User: The target is NimR, a helix-turn-helix transcriptional regulator, possibly just one domain of it. The site is a mostly helical surface with both nonpolar and charged side chains.

Target sequence: MDDPAERGTMQTWARRVGMSERTLARLLTQQTGMSFGRWRQQLHLMRAVKWLGTGASVQQVADGLGYESAGGFVTMFRKALGTPPGRYIAERRTAG

Starting minibinder: PSEERRLSPEARREALEEILNAARLLKEQLRKRGFSGVEEVDSLMREVEEADPEEVSDEEIVRLARILGRLYGSFLRRLKERNRAEERRR

The two are predicted to dock like this:
Amino acid sequence: MDDPAERGTMQTWARRVGMSERTLARLLTQQTGMSFGRWRQQLHLMRAVKWLGTGASVQQVADGLGYESAGGFVTMFRKALGTPPGRYIAERRTAG
Amino acid sequence: PSEERRLSPEARREALEEILNAARLLKEQLRKRGFSGVEEVDSLMREVEEADPEEVSDEEIVRLARILGRLYGSFLRRLKERNRAEERRR
């Protein structure tokens, strides 16, 4: 954890992804008027599913997606996927 | 009067990479859970890989992003339905 490069890796990745999403949002809004919020939410949900499946904590996922708090992320995840992320992790670990 | 602003080739490259990365993730998740739609994701990935950021239009990038969004929506709906079915069996 004292290695600056290692500590920065996840933050750097999150920043790059955020920059790419902003570019897509500008493009989608300018060209079609498509709701960026809906498209962004779908991408965030897929990333959440991946990161939770590889062992990231709920807090790490919320932080990586740019949520102000884990609570906001938990609410979004539950609405979209029908189960809270903590329960999703527990069921996945038990099932193997 | 000014025309529509166009993305730079660098911005187009970033957008295409994001679409491709998201498509790879979708393919992985489809395969993990059984499969249906992997061929559609492969077709999308091929189109994205063939797009040249120097020549591709902004409109083509939007078209590719819309296809990805439709595929994501379909997957997420099926995952939600499976999660709800598991809740009922408890």
């Amino acid at each position: 954890m004292d290695d600056p490069a290692e500590r920065g890796t996840m933050q750097t990745w999150a920043r790059r992804v955020g920059m790419s999403e902003r570019t897509l949002a500008r493009l989608l809004t300018q060209q079609t008027g498509m709701s960026f919020g809906r498209w962004r939410q779908q991408l965030h949900l897929m990333r959440a599913v991946k990161w939770l499946g590889t062992g990231a904590s709920v807090q790490q996922v919320a932080d990586g997606l740019g949520y102000e708090s884990a609570g906001g992320f938990v609410t979004m995840f539950r609405k979209a996927l029908g189960t809270p992320p903590g329960r999703y992790i527990a069921e996945r670990r038990t099932a193997g | 009067p000014s025309e529509e602003r166009r993305l730079s080739p660098e911005a187009r490259r970033e957008a295409l990479e994001e679409i491709l990365n998201a498509a790879r993730l979708l393919k992985e998740q489809l395969r993990k859970r059984g499969f249906s739609g992997v061929e559609e994701v492969d077709s999308l990935m091929r189109e994205v890989e063939e797009a040249d950021p120097e020549e591709v239009s902004d409109e083509e990038i939007v078209r590719l992003a819309r296809i990805l969004g439709r595929l994501y929506g379909s997957f997420l709906r099926r995952l939600k339905e499976r999660n709800r079915a598991e809740e009922r069996r408890r």

How should I read the comparisons?

Advisor: All structures and binding outcomes here are computational estimates, and none has been measured. Each candidate is made from the best design so far and compared with it. Replacements are always in the binder, and the residues they touch are the target's.

User: The first candidate is R5E/E18F/Y72M/E87R. Loop residue R5 grazes target Q30. E18, in helix 1, touches S20 and L24 and pairs with R47, but lies near target E21. In helix 3, Y72 meets Q42, L43 and M46, and E87 pairs with target R87 near E91. What is the net effect on binding?

Advisor: A large predicted gain, so all four carry forward. F18 lies against target V17, S20, E21, L24, W39 and L43, and M72 adds W39. Binder R87 hydrogen-bonds to the G82 backbone, while E5 has no steady partner. Removing an acid from a largely nonpolar patch may help, though no replacement is isolated.

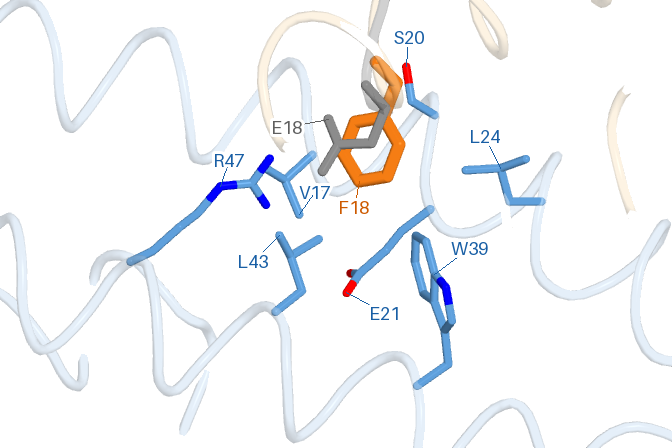
E18F, with the old side chain gray, the new one orange, and target residues including V17, L24, W39 and L43 blue. The close-ups each come from a single predicted structure, whose polar contacts are dashed; the text counts only contacts that most of the models share.

User: Binder E17 grazes R16, L68 touches W39, F75 touches M46, and L79 meets V49 and L81. Would E17R/L68A/F75P/L79V compromise the hold?

Advisor: Yes, severely, the predictions suggest. No reliable pose emerges, so the new contacts are unknown. Proline plausibly distorts helix 3, and alanine and valine offer less nonpolar surface than leucine.

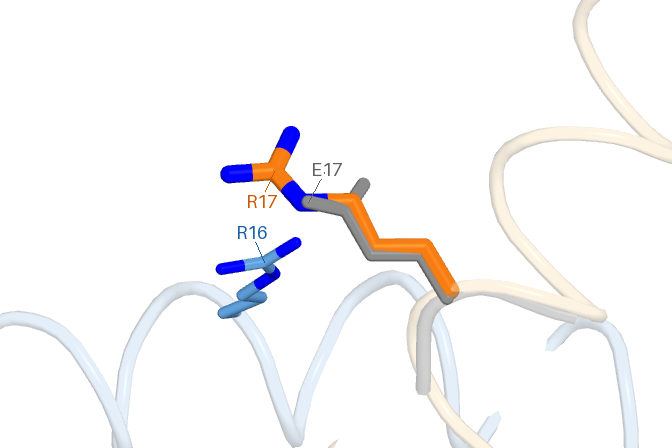
E17R beside target R16, with the variant laid onto the earlier design's pose.

User: Binder L26 rests against M46, and D58 against L27. Would L26F/D58Y disrupt binding?

Advisor: Yes, predicted binding falls sharply. Both rings keep those partners, but binder A15, I61 and R66 lose L24, L27 and M34, respectively, despite some new packing elsewhere. The extra bulk may shift how the helices sit.

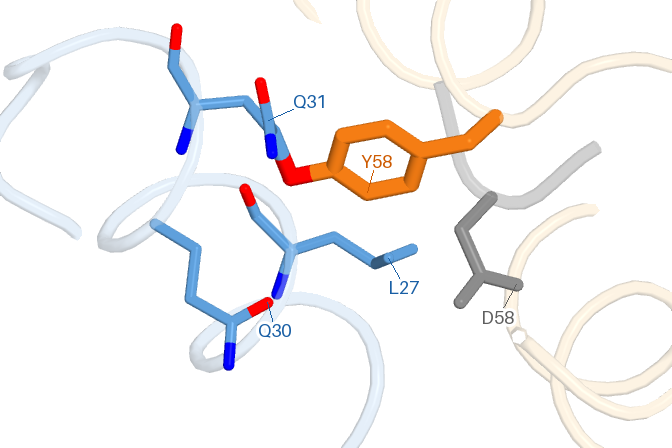
D58Y with target L27, Q30 and Q31.

User: In helix 1, N21 brushes W13 and R33 hydrogen-bonds to Y88. Would you expect N21W/R33W to loosen the hold?

Advisor: No, the modelled hold is about the same, and the pair is not kept. W21 reaches M10, L43 and R47, and W33 lies against Y88 and R92. Binder F18 gains W13 but loses S20 and L24, so gains and losses may cancel.

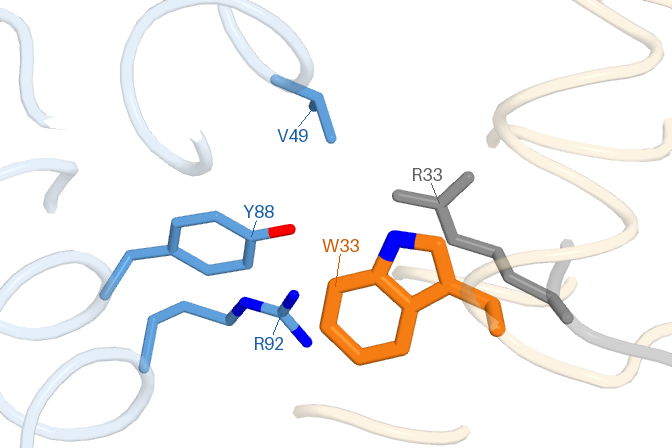
R33W with target V49, Y88 and R92.

User: Binder A22 skims L43 and M46, V38 in helix 2 has no steady partner, M72 contacts W39, Q42, L43 and M46, and G73 grazes Q42. With A22M/V38K/M72L/G73K, which way would binding move?

Advisor: Steeply downward, by prediction. M22 touches L43, but L72 keeps only M46, and the lysines add almost nothing. Binder A65 also loses its backbone hydrogen bond to W39. Poorer central packing is a plausible cause.

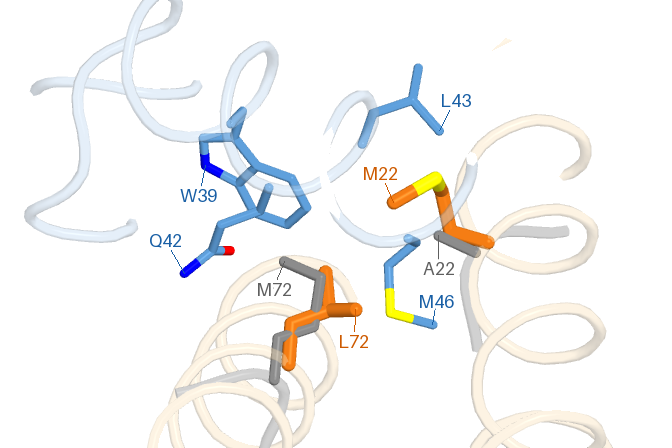
M72L and A22M with target W39, Q42, L43 and M46.

User: Binder N21 still brushes W13, and R33 bonds to Y88. Does N21E/R33H leave binding intact?

Advisor: Yes, and predicted binding improves, making this the best design so far. Binder E21 forms salt bridges with R16 and R47, while H33 keeps the Y88 bond. An acid between two arginines probably helps, though the histidine may contribute too.

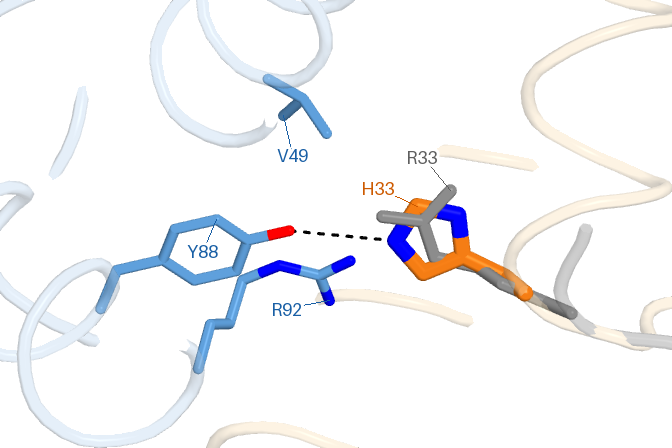
R33H with target V49, Y88 and R92.

User: Binder E14 grazes S20, Q29 touches K50, H33 bonds to Y88, and R87 meets the target's G82 backbone and R87. What is the net effect of E14R/Q29E/H33Y/R87E?

Advisor: A net loss in predicted binding. R14 skims R16, E29 adds M46, and Y33 adds V49. E87 trades the G82 bond for a salt bridge with target R87, and binder K80 also leaves G82. Weaker contact with that loop might matter, but the cause is unclear.

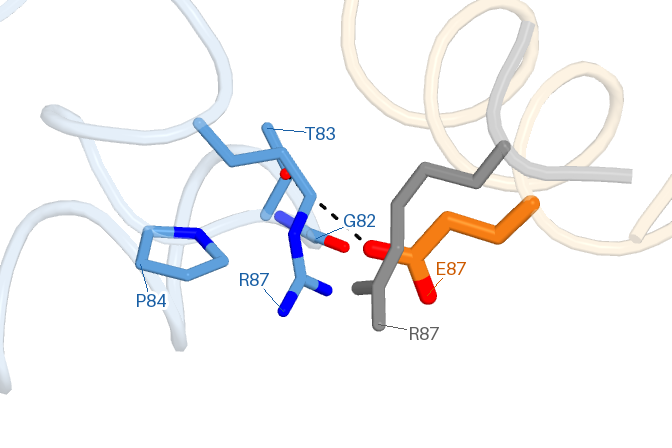
R87E with target G82, T83, P84 and R87.

User: Binder L25 sits against M46, R47 and K50, and Q29 against K50. Is L25I/Q29E likely to compromise the hold?

Advisor: Unlikely; the computed hold stays about level, and neither is kept. Both positions retain their partners, although binder L68 loses W39 and F75 loses M46. Isoleucine seems an adequate nonpolar substitute here.

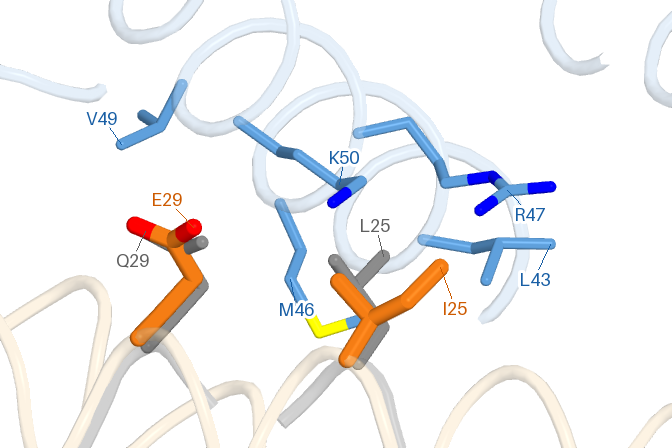
L25I and Q29E with target M46, R47 and K50.

User: Binder E21 pairs with R16 and R47, and binder R87 bonds to the G82 backbone beside target R87. Would E21W/R87S disrupt binding?

Advisor: No, predicted binding looks undisturbed, and the best design so far stands. W21 covers W13, V17, L43 and R47, while S87 only brushes target R87. Broad packing may make up for the lost salt bridges, and the G82 bond appears dispensable.

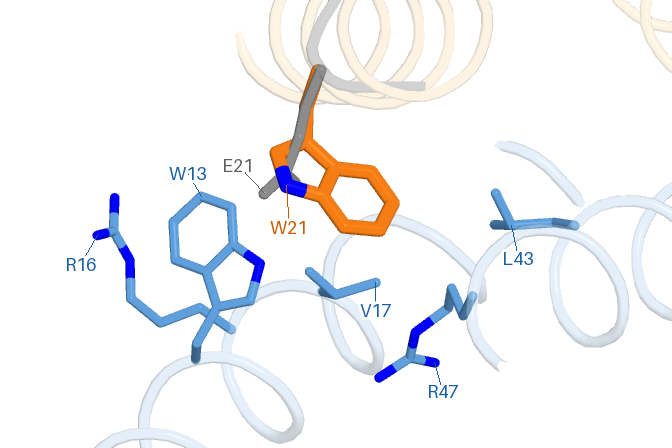
E21W with target W13, R16, V17, L43 and R47.

User: In helix 3, L76 contacts Q42, L45 and L81, and L79 contacts V49 and L81. Would you expect L76Q/L79H to loosen the hold?

Advisor: Yes, the modelled hold loosens greatly. Q76 keeps L45 and L81, while H79 leaves V49, touches Y88 and hydrogen-bonds to E91 and the L81 backbone. Salt bridges to target R16 and K50 disappear. The new bonds probably cannot repay the cost of burying polar groups against leucines.

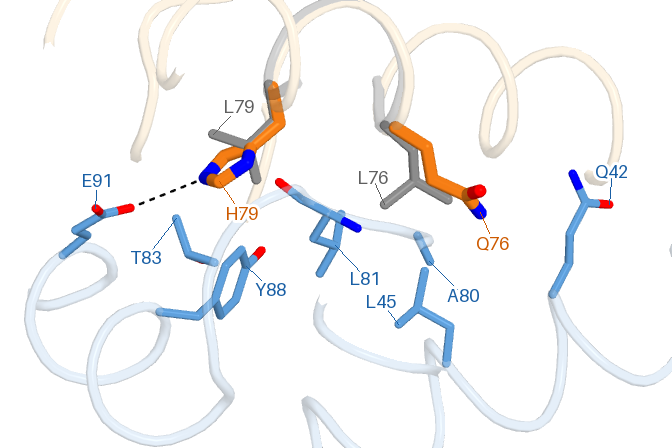
L79H and L76Q with target L45, L81, Y88 and E91, the old binder laid onto the new pose.

User: Binder E21 pairs with R16 and R47, V62 meets L27, L28 and Q31, K80 grips the target from K79 to G82, and R87 bonds to G82. Does E21Y/V62T/K80L/R87M leave binding intact?

Advisor: No, it impairs predicted binding. Y21 turns to W13, T62 touches Q31 and T32, L80 keeps only L81, and M87 meets target T83 and R87. Losing the salt bridges, the leucine contacts or the backbone bonds could each contribute.

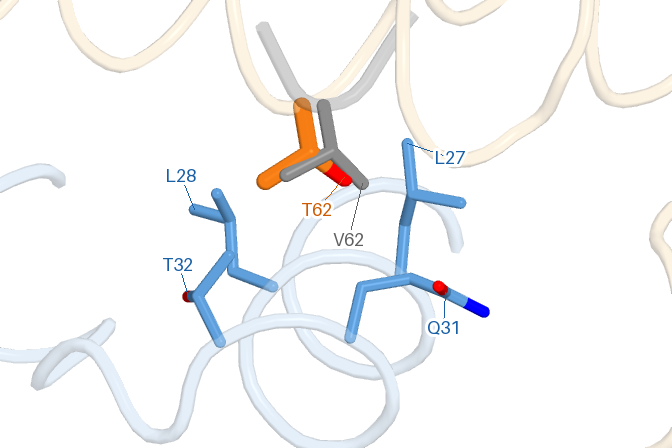
V62T with target L27, L28, Q31 and T32.

User: Binder loop residue L7 rests on T23 and L27, and E86 lies near the like-charged E91. If the design acquires L7D/E86K, where does binding go?

Advisor: Probably nowhere; the prediction stays flat, and the pair is dropped. D7 forms a salt bridge with R26, and K86 hardly reaches E91. This edge of the site seems to accept either packing or charge pairing.

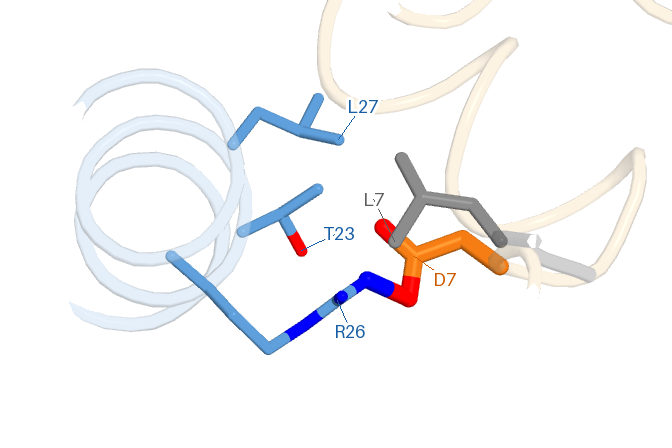
L7D with target T23, R26 and L27.

User: Binder E28 pairs with K50, and M72 nestles among W39, Q42, L43 and M46. What is the net effect of E28R/M72L?

Advisor: A loss in computed binding. R28 puts a positive charge beside K50, and L72 no longer reaches W39. Repulsion and the shorter, branched side chain are both plausible causes.

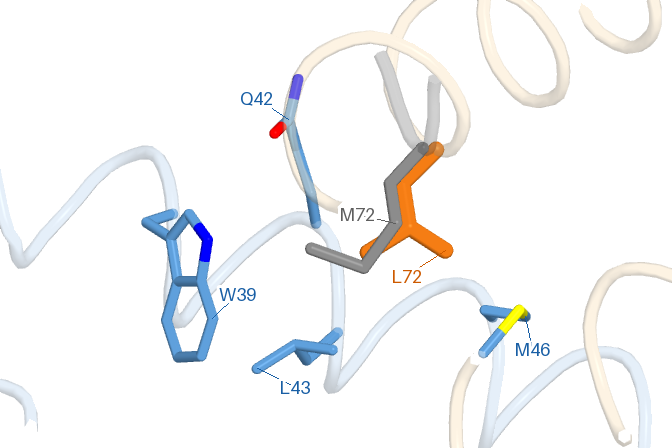
M72L with target W39, Q42, L43 and M46.

User: With binder E28 paired to K50, and L79 against V49 and L81, would E28D/L79M compromise the hold?

Advisor: Unlikely; the expected hold is much the same, so nothing carries forward. D28 loses the salt bridge, suggesting that it is not essential. M79 contacts L81 and Y88, apparently preserving enough nonpolar packing.

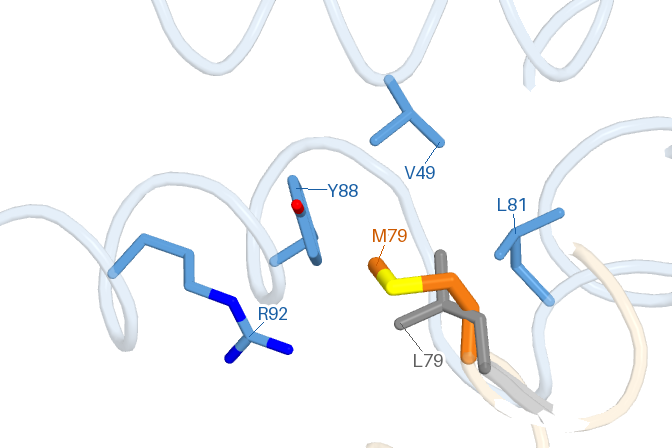
L79M with target V49, L81, Y88 and R92.

User: In helix 1, E14 grazes S20, and F18 covers V17, S20, L24, W39 and L43. L25 meets M46, R47 and K50, and H33 bonds to Y88. Would E14R/F18V/L25I/H33R disrupt binding?

Advisor: No, modelled binding is about equal, and the design stays as it is. V18 keeps only W39, R14 has no steady partner, and I25 and R33 preserve their positions' contacts. In this combination, a small nonpolar residue at 18 seems sufficient, perhaps helped by new packing of binder A65 against W39.

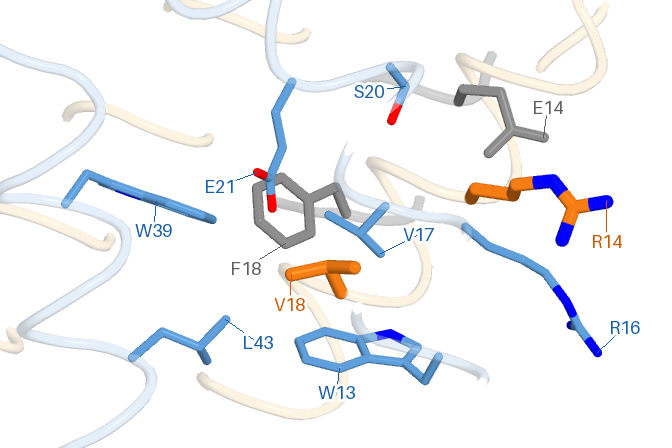
F18V and E14R with target R16, V17, S20, W39 and L43.

User: Binder L76 touches Q42, L45 and L81, and N83 bonds to the L81 backbone beside T83 and Y88. Binder E86 lies near E91, and R87 bonds to G82. Would L76E/N83Y/E86N/R87K loosen the hold?

Advisor: Yes, it is predicted to loosen. E76 keeps only L45, Y83 bonds to T83 and E91 instead, and N86 and K87 lack steady partners. Binder H33 and K80 lose their hydrogen bonds too. A charge in the leucine patch and fewer backbone bonds may both hurt.

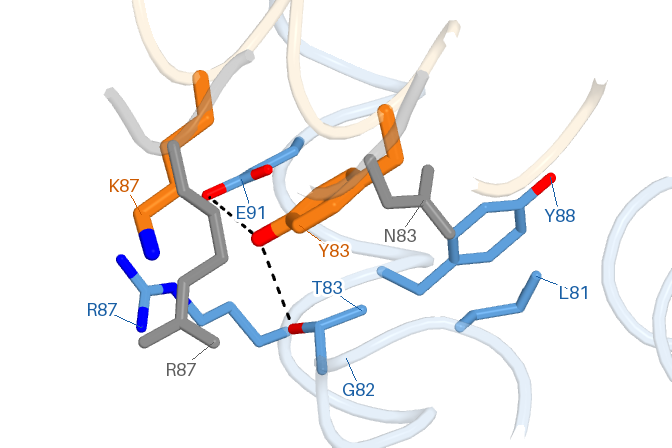
N83Y and R87K with target L81, G82, T83, R87 and E91.

User: Binder F18 and M72 both touch W39 and L43, among others, while K32 grazes T54 and D58 rests on L27. With F18L/K32H/D58Q/M72W, which direction would binding move?

Advisor: Far downward, according to the prediction. There is no trustworthy pose to read contacts from. Tryptophan might overcrowd the space that methionine fills, but that is conjecture.

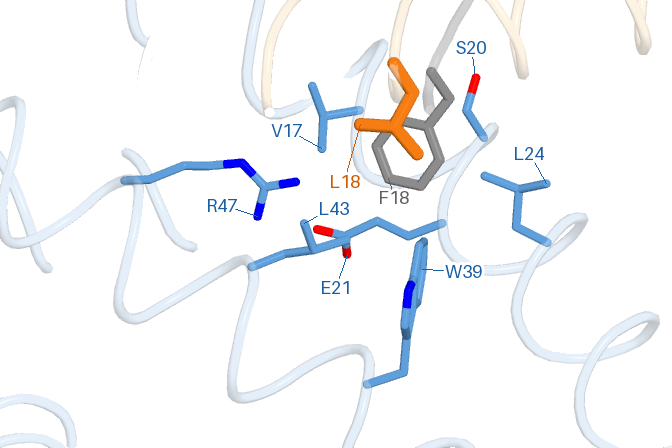
F18L with target V17, L24, W39 and L43.

User: Binder E14 and E59 skim S20 and Q31, respectively, E21 pairs with R16 and R47, and N83 bonds to the L81 backbone. Does E14F/E21D/E59H/N83Y leave binding intact?

Advisor: No, computed binding weakens. F14 finds W13, but D21 and H59 make no steady contact. Y83 swaps the backbone bond for bonds to T83 and E91, and binder H33 loses its Y88 bond. Aspartate may be too short to reach the arginines, and tyrosine may displace its neighbours.

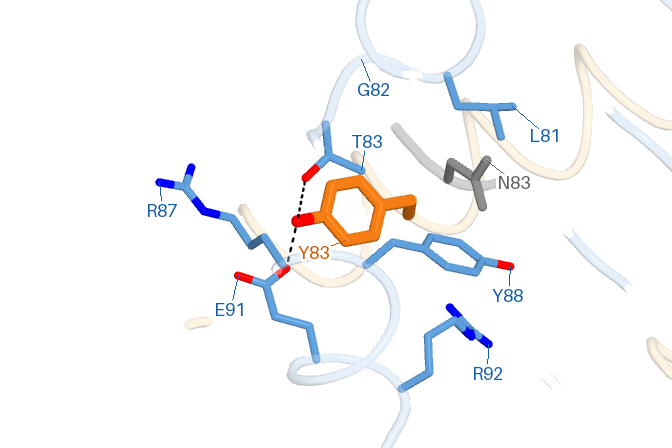
N83Y with target L81, T83, Y88 and E91.

User: Binder E4 has a backbone hydrogen bond with R26, and E21 pairs with R16 and R47. L25 meets M46, R47 and K50, and E86 lies near E91. What is the net effect of E4R/E21Y/L25R/E86D?

Advisor: A large predicted loss. R4 lets go, Y21 touches only W13, R25 keeps only the like-charged K50, and D86 remains near E91. Removing an acid and adding arginine opposite a basic surface probably spoils both charge matching and packing.

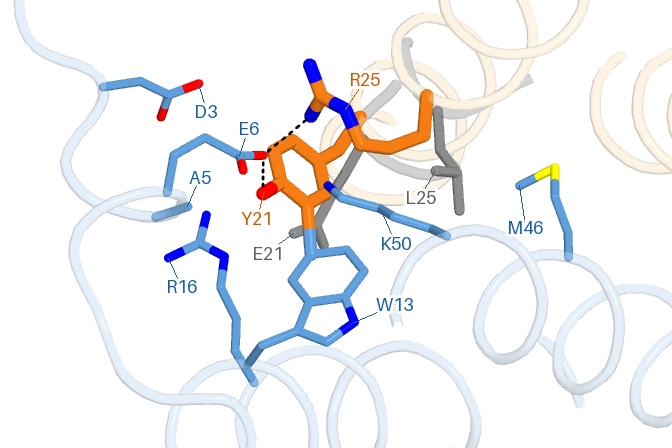
L25R and E21Y with target W13, R16, M46 and K50.

User: Which design comes out best overall?

Advisor: The one combining R5E/E18F/Y72M/E87R with N21E/R33H. It is predicted to bind far better than the start, with a confidently modelled interface.

Final sequence: PSEEERLSPEARREALEFILEAARLLKEQLRKHGFSGVEEVDSLMREVEEADPEEVSDEEIVRLARILGRLMGSFLRRLKERNRAERRRR

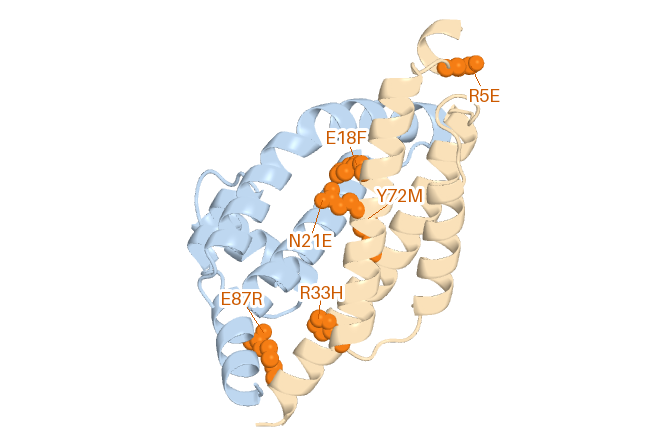
The whole final complex, with the target pale blue, the binder pale orange, and side chains that differ from the start as orange spheres.

User: What does this target want from a binder?

Advisor: The predictions favor a nonpolar face across helices 1 and 3, although replacements always come in groups, so individual roles are inferred. Binder F18 and M72 cover target W39 and L43. Valine appears tolerable at 18, whereas every candidate replacing M72 fares worse. Position 25 suits leucine or isoleucine against target M46. Binder V62 covers L27 and L28, while L76 and a leucine or methionine at 79 cover the patch around target L81.

Around that face, the predictions favor glutamate at binder position 21, between target R16 and R47, with tryptophan a possible alternative. They also favor histidine or arginine at 33 to bond with Y88, and binder K80 and N83 to bond with the target backbone. Binder positions 7, 86 and 87 seem more forgiving.

They argue against polar residues at binder positions 76 and 79, arginine at 25 or 28 facing target K50, aspartate or tyrosine at 21, and proline within helix 3. Aromatic bulk at 26 and 58 together, or at 83, also accompanies weaker predicted binding, even where it brings new contacts.